A tryptophan on a strand of the bacterial molybdopterin synthase catalytic subunit is the landmark of the site targeted here. It shares the surface with a tyrosine, a methionine and a proline, flanked by helices that carry glutamates and lysines. The binder is a 70-residue minibinder that faces this site with two helices and the loop between them.

Target sequence: MATVGMDFCELTTGPINVNLVARRVVPPECGATVTLDGYARRFTKVKTTGEIRETLYLEYEAYEGMALKEMRKLIDAAHSKFEISNIGIVHRTGKLEIGETSVVISVAAPHRKDAFAACEWLIKELKQTVPIWKKEVYADGEAWSEGEAAS

Starting binder: DVERIIAERAVEYNVDFNDPEAMHAFKYWVRRFLRSNGGDPDSVEASYRDGYLTVRFTHMGRPITLIIPV

Every structure and every shift in binding described here is computed, and none has been checked by experiment. Each variant makes one substitution in the binder and is compared with the parent sequence, meaning the best design up to that point.

## Variant 1: A25Y

Q: What happens when A25Y puts a tyrosine in place of an alanine in the binder's second helix?

A: Predicted affinity is much lower. Ala25 nestles against the target's Tyr63, Met66 and Trp133, and with tyrosine there the binder cannot be placed reliably. A space that suits a methyl group probably has no room for a ring.

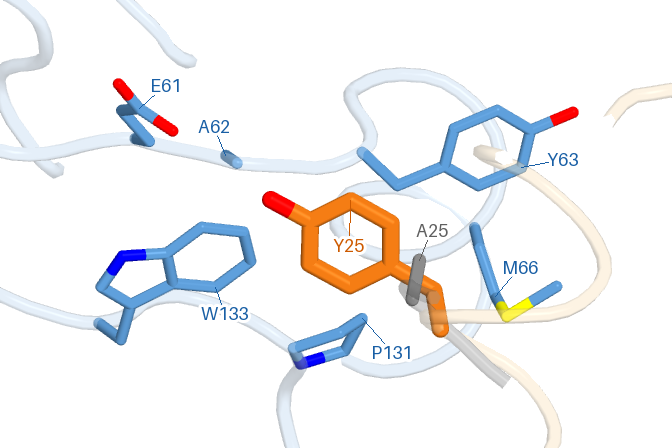
A25Y, with the old side chain in gray, the new one in orange and target residues, including Tyr63, Met66 and Trp133, in blue. In every panel, a dashed line is a polar contact in that particular model; only those that persist from model to model count as bonds in the text.

## Variant 2: Y13Q

Q: How does Y13Q, in the first helix, compare with the parent sequence?

A: It comes out far behind in the prediction. Tyr13 lies against the target's Met66, Lys69 and Glu70, with hydrogen bonds to the last two. The variant yields no trustworthy complex. Glutamine can form hydrogen bonds too, but it likely cannot replace the packing of a broad ring.

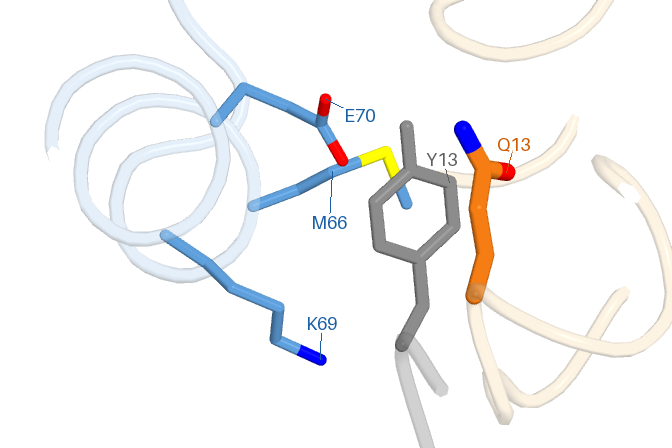
Y13Q beside the target's Met66, Lys69 and Glu70.

## Variant 3: W29Y

Q: What does W29Y, a move to a smaller aromatic in the second helix, do?

A: The variant underperforms in silico. Trp29 rests on the target's Glu70, and the binding mode becomes uncertain with tyrosine. A single ring may cover this surface less well than tryptophan's fused pair.

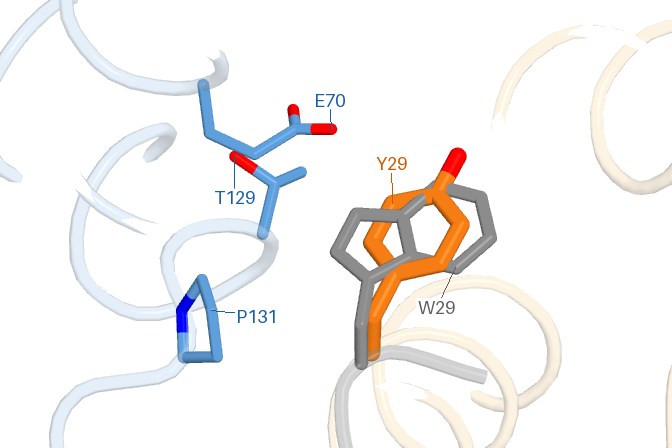
W29Y with the target's Glu70, Thr129 and Pro131.

## Variant 4: W29F

Q: And W29F, which offers a ring without the hydroxyl?

A: This is also expected to be a weaker binder. No dependable model shows whether phenylalanine keeps the contact with the target's Glu70. Since both smaller rings lose ground, tryptophan's size or its ring NH seems to matter.

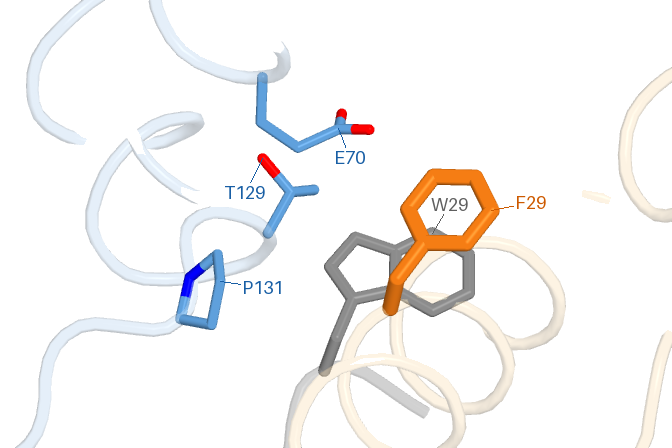
W29F near Glu70, Thr129 and Pro131 of the target.

## Variant 5: A25L

Q: How does the binder fare with A25L, a branched hydrocarbon in place of alanine?

A: It falls far behind in the prediction, with no clear bound arrangement. Leucine's chemistry should suit the target's Tyr63, Met66 and Trp133, which surround Ala25. As with tyrosine, bulk is the likely problem.

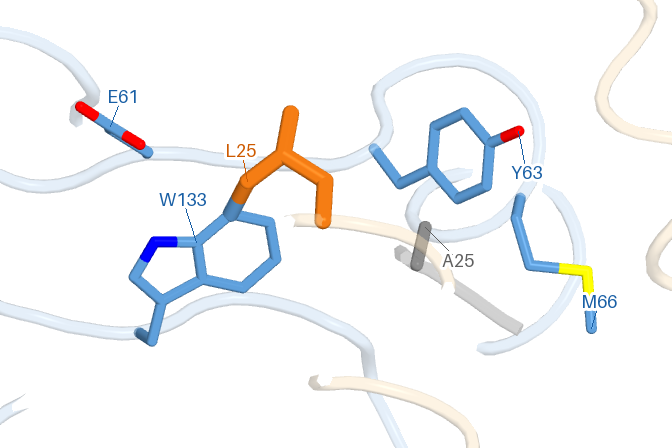
A25L among the target's Tyr63, Met66 and Trp133.

## Variant 6: R9E

Q: What follows from R9E, a charge reversal in the first helix?

A: Predicted affinity is lower. Arg9 forms a salt bridge with the target's Glu70 while sitting close to the like charge of its Lys73. Glutamate might pair with that lysine, but the variant has no convincing docked structure. Trading attraction to Glu70 for repulsion plausibly costs more.

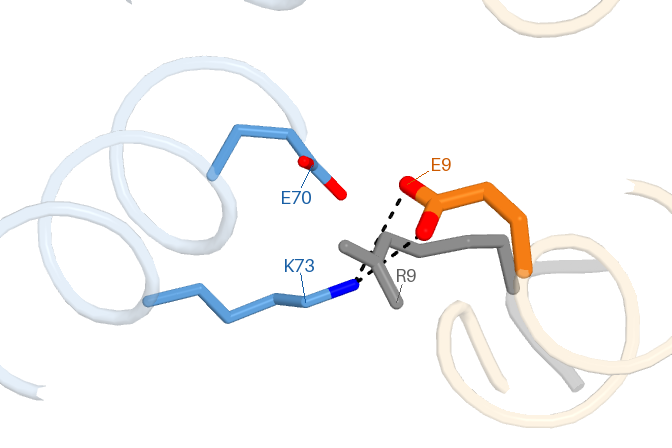
R9E opposite the target's Glu70 and Lys73.

## Variant 7: E21F

Q: What is the effect of E21F, which swaps an acid for an aromatic ring in the second helix?

A: The variant outperforms in silico and becomes the parent sequence. Glu21 touches only the target's Tyr63, whereas Phe21 reaches both Tyr63 and Trp133. A nonpolar ring is probably a better neighbour for these two aromatics than a carboxylate, which prefers water.

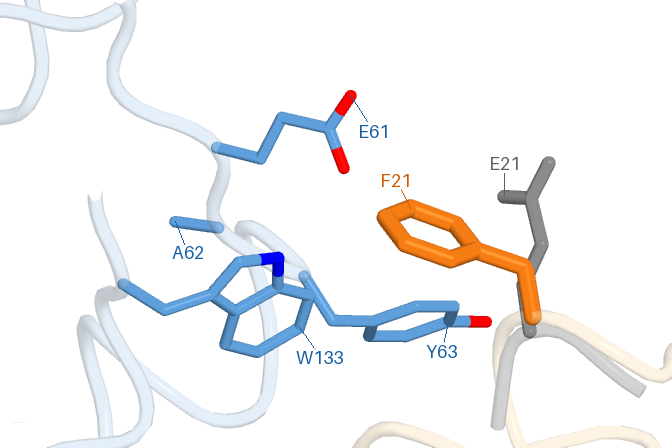
E21F with the target's Glu61, Ala62, Tyr63 and Trp133.

## Variant 8: E12H

Q: With Phe21 in place, what does E12H do in the first helix?

A: It is expected to make a weaker binder. Glu12 has a salt bridge to the target's Lys73 and a backbone hydrogen bond to its Lys69. The variant's placement is uncertain, but a mostly neutral histidine would be unlikely to keep the charge pairing.

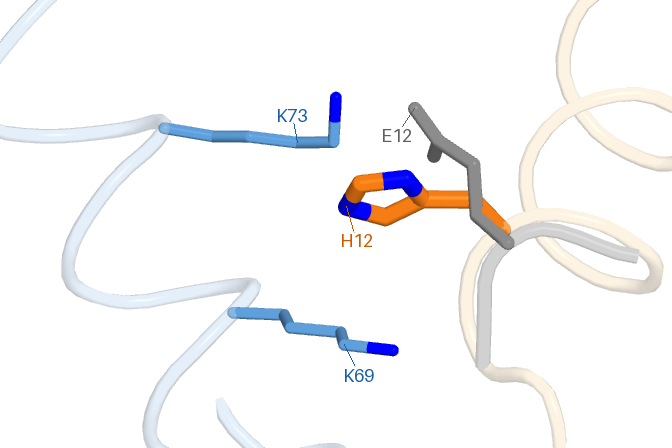
E12H beside the target's Lys69 and Lys73.

## Variant 9: R9E with Phe21

Q: How does R9E fare now that the parent sequence carries Phe21?

A: It underperforms by a wide margin in silico. The substitution again removes the arginine that pairs with the target's Glu70, and again no reliable complex emerges. Extra packing on the second helix apparently does not make up for it.

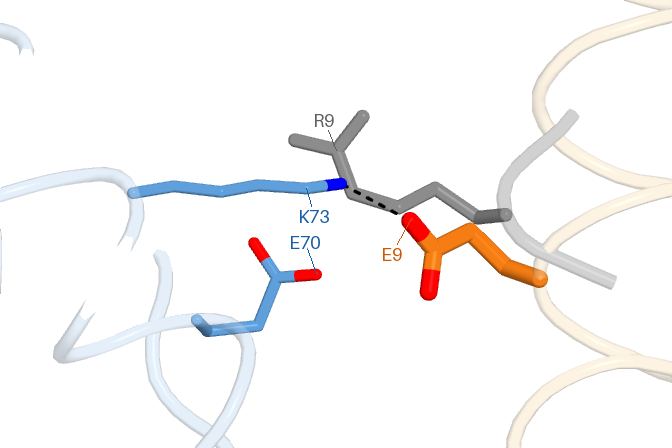
R9E with Glu70 and Lys73 of the target.

## Variant 10: F21R

Q: What if F21R replaces the ring with a long, positive side chain?

A: Predicted affinity is about the same, and the parent sequence keeps Phe21. Arg21 still leans on the target's Tyr63, giving up Trp133 but gaining a hydrogen bond to the backbone of Ala62. The two interactions appear to be a roughly even trade.

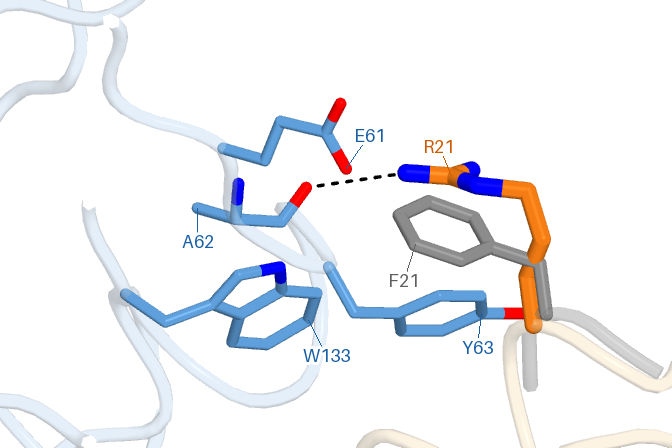
F21R near the target's Ala62, Tyr63 and Trp133.

## Variant 11: S36K

Q: What does S36K change, farther along the second helix?

A: The variant comes out far ahead in the prediction, and Lys36 is carried forward. Ser36 only grazes the target's Gln128, while lysine forms a salt bridge with its Glu125. Length and positive charge together seem to recruit a partner beyond serine's reach.

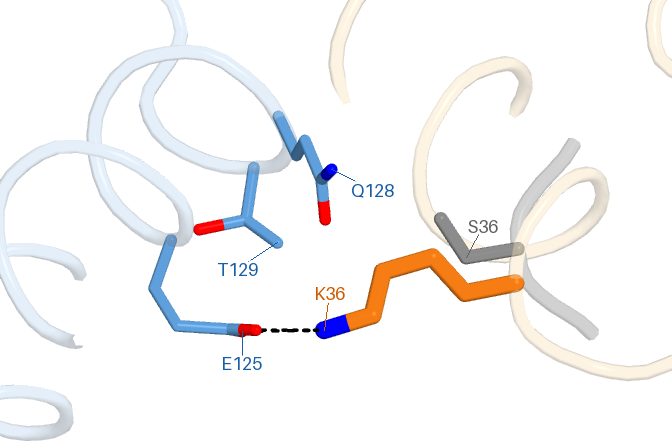
S36K with the target's Glu125, Gln128 and Thr129.

## Variant 12: A22L

Q: How does the binder respond to A22L, near the start of the second helix?

A: It is expected to be a much weaker binder. Ala22 sits directly against the target's Tyr63, and the leucine version finds no well-defined position on the target. The larger side chain may hold the helix away from the surface.

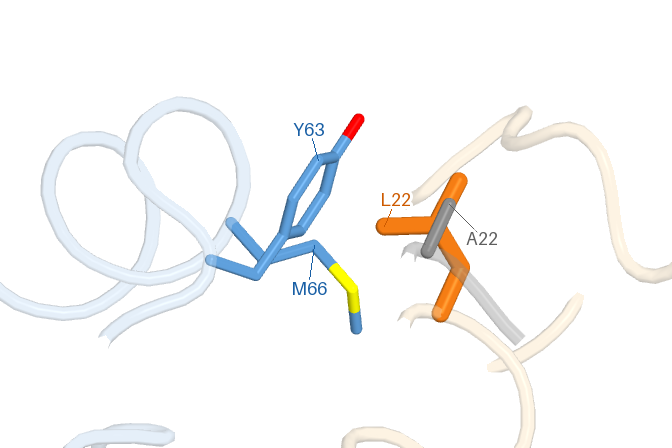
A22L next to the target's Tyr63 and Met66.

## Variant 13: V15D

Q: What comes of V15D, in the loop between the binder's helices?

A: Predicted affinity is far lower. Val15 makes nonpolar contact with the target's Tyr63 and Met66. There is no credible bound model for aspartate, which would presumably have to shed water here without those residues compensating for its charge.

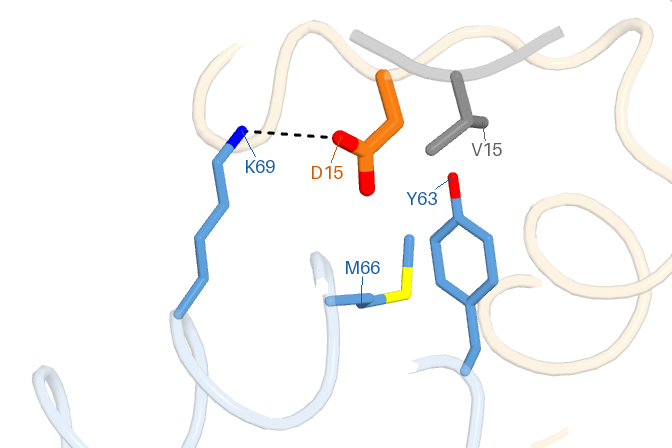
V15D with the target's Tyr63, Met66 and Lys69.

## Variant 14: R32M

Q: Where does R32M, which removes a charge from the second helix, leave the design?

A: It comes out ahead in the prediction, and Met32 joins the parent sequence. Arg32 touches the target's Gln128, hydrogen bonds to the Lys127 backbone and forms a salt bridge with Glu146. Methionine gives up those polar links and lies along the target's Gln128, Thr129, Val130 and Pro131.

Elsewhere, the binder's Tyr28 gains contact with the target's Glu146, and the binder's Trp29 loses a hydrogen bond to the target's Glu70. The broader packing appears to outweigh the polar losses.

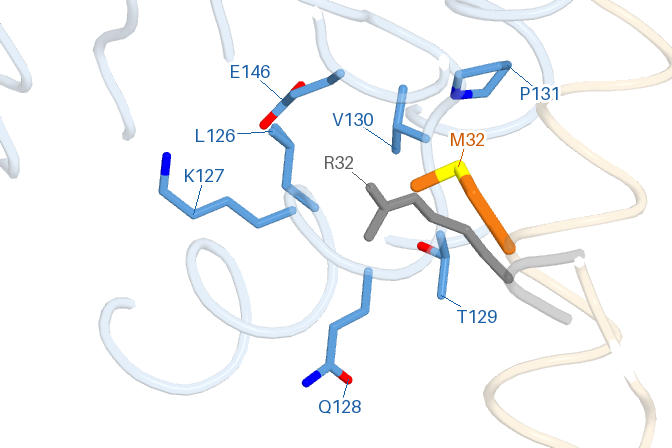
R32M alongside the target's Leu126 to Pro131 stretch and Glu146.

## Variant 15: A22S

Q: What about A22S, which adds only a hydroxyl?

A: The variant underperforms heavily in silico. Ala22 presses its methyl group on the target's Tyr63, and serine leaves the complex poorly defined. Taken with the leucine result, this suggests that the position needs to be both small and nonpolar.

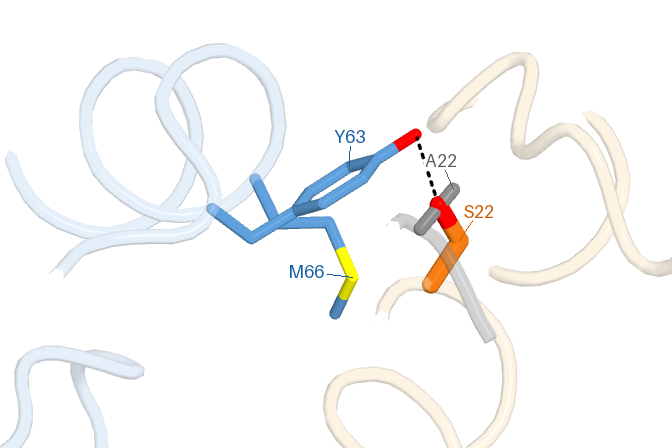
A22S beside Tyr63 and Met66 of the target.

## Variant 16: V15F

Q: How does V15F, a larger hydrophobic residue in the loop, compare?

A: Its predicted affinity is much lower. Phe15 touches the target's Tyr63 and Met66 just as valine does, but its neighbours change. The binder's Ala25 and Phe26 lose contact with Met66, although Trp29 gains it, and Arg9 stops packing against the target's Glu70. The ring seems to keep its own contacts at the expense of the surrounding fit.

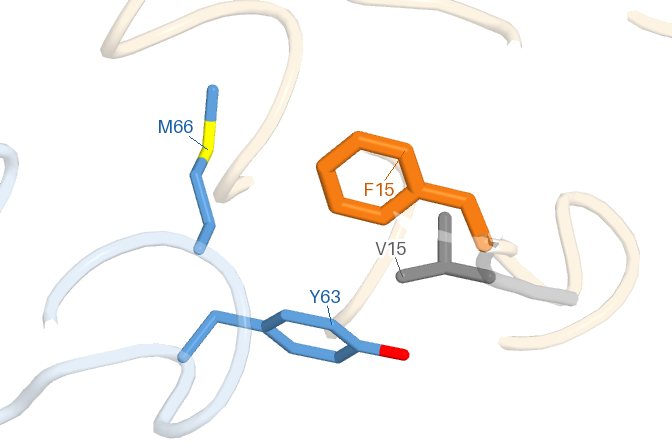
V15F against the target's Tyr63 and Met66.

## Variant 17: Y28K

Q: What happens when Y28K exchanges a ring for a lysine in the second helix?

A: The design lands far behind in the prediction. Tyr28 contacts the target's Pro131, Trp133, Glu146 and Gly147. Lysine swaps Glu146 for Ile132 and keeps the rest, while the binder's His24 gains a hydrogen bond to Trp133. These contacts do not explain so large a drop, though a flexible, charged chain may cover the patch less well than a flat ring.

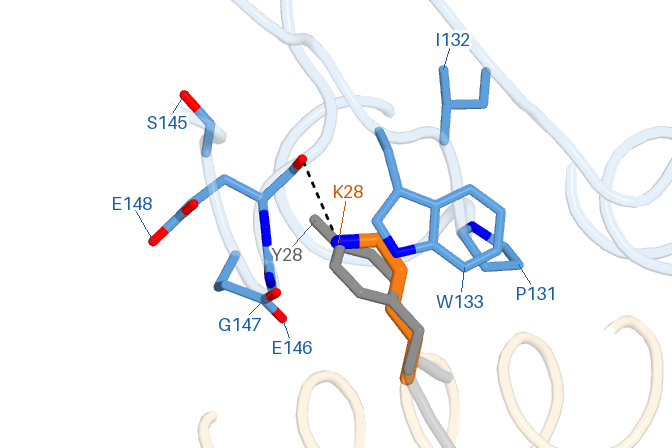
Y28K with the target's Pro131, Ile132, Trp133, Glu146 and Gly147.

## Variant 18: Y13F

Q: What does Y13F do, keeping the ring and removing its hydroxyl?

A: The variant is expected to be a far weaker binder. Tyr13 packs against the target's Met66, Lys69 and Glu70 and hydrogen bonds to Glu70, whereas phenylalanine gives no reliable placement. Since glutamine also fares badly, the ring and the hydroxyl are probably needed together.

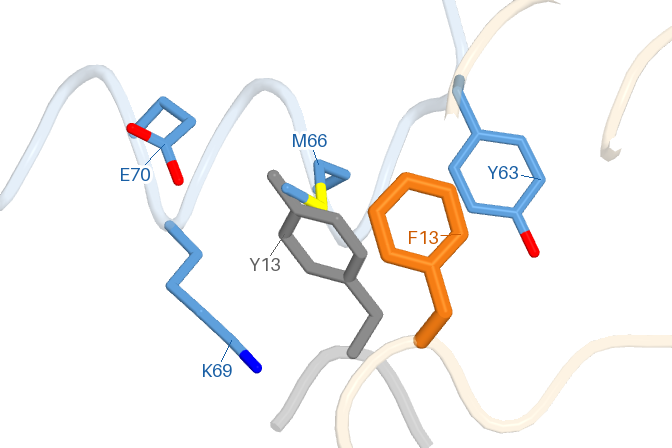
Y13F near the target's Met66, Lys69 and Glu70.

## What this target wants

The best design carries E21F, R32M and S36K. It has a confidently modelled interface, and its predicted affinity is far higher than that of the starting binder.

Final binder: DVERIIAERAVEYNVDFNDPFAMHAFKYWVRMFLRKNGGDPDSVEASYRDGYLTVRFTHMGRPITLIIPV

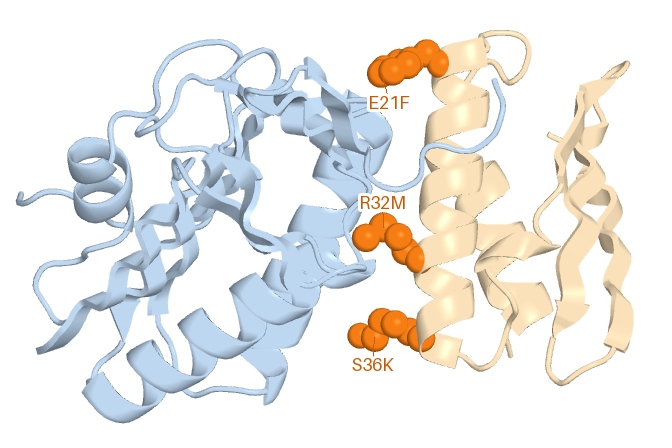
The final complex, with the target in pale blue, the binder in pale orange and the side chains that differ from the start as orange spheres.

Around the target's Tyr63, Met66 and Trp133, the predictions favor a close, nonpolar fit. That means alanine at binder positions 22 and 25 and valine at 15, with His24 and Phe26 adding contacts that no substitution tests. Position 21 has room for more, and phenylalanine or arginine suits it better than glutamate.

Along the target helix bearing Glu70 and Lys73, they favor matched polar partners: the binder's Arg9 and Glu12 for salt bridges, and Tyr13 for both packing and a hydrogen bond. Toward the target's Pro131 they favor broad packing from the binder's Tyr28, Trp29 and Met32, with Lys36 reaching out to the target's Glu125.

The changes to avoid, by the same predictions, are added bulk at binder positions 15, 22 and 25, polarity at 15 or 22, a smaller ring at 29, lysine at 28, and the loss of the first helix's salt bridges or tyrosine hydroxyl.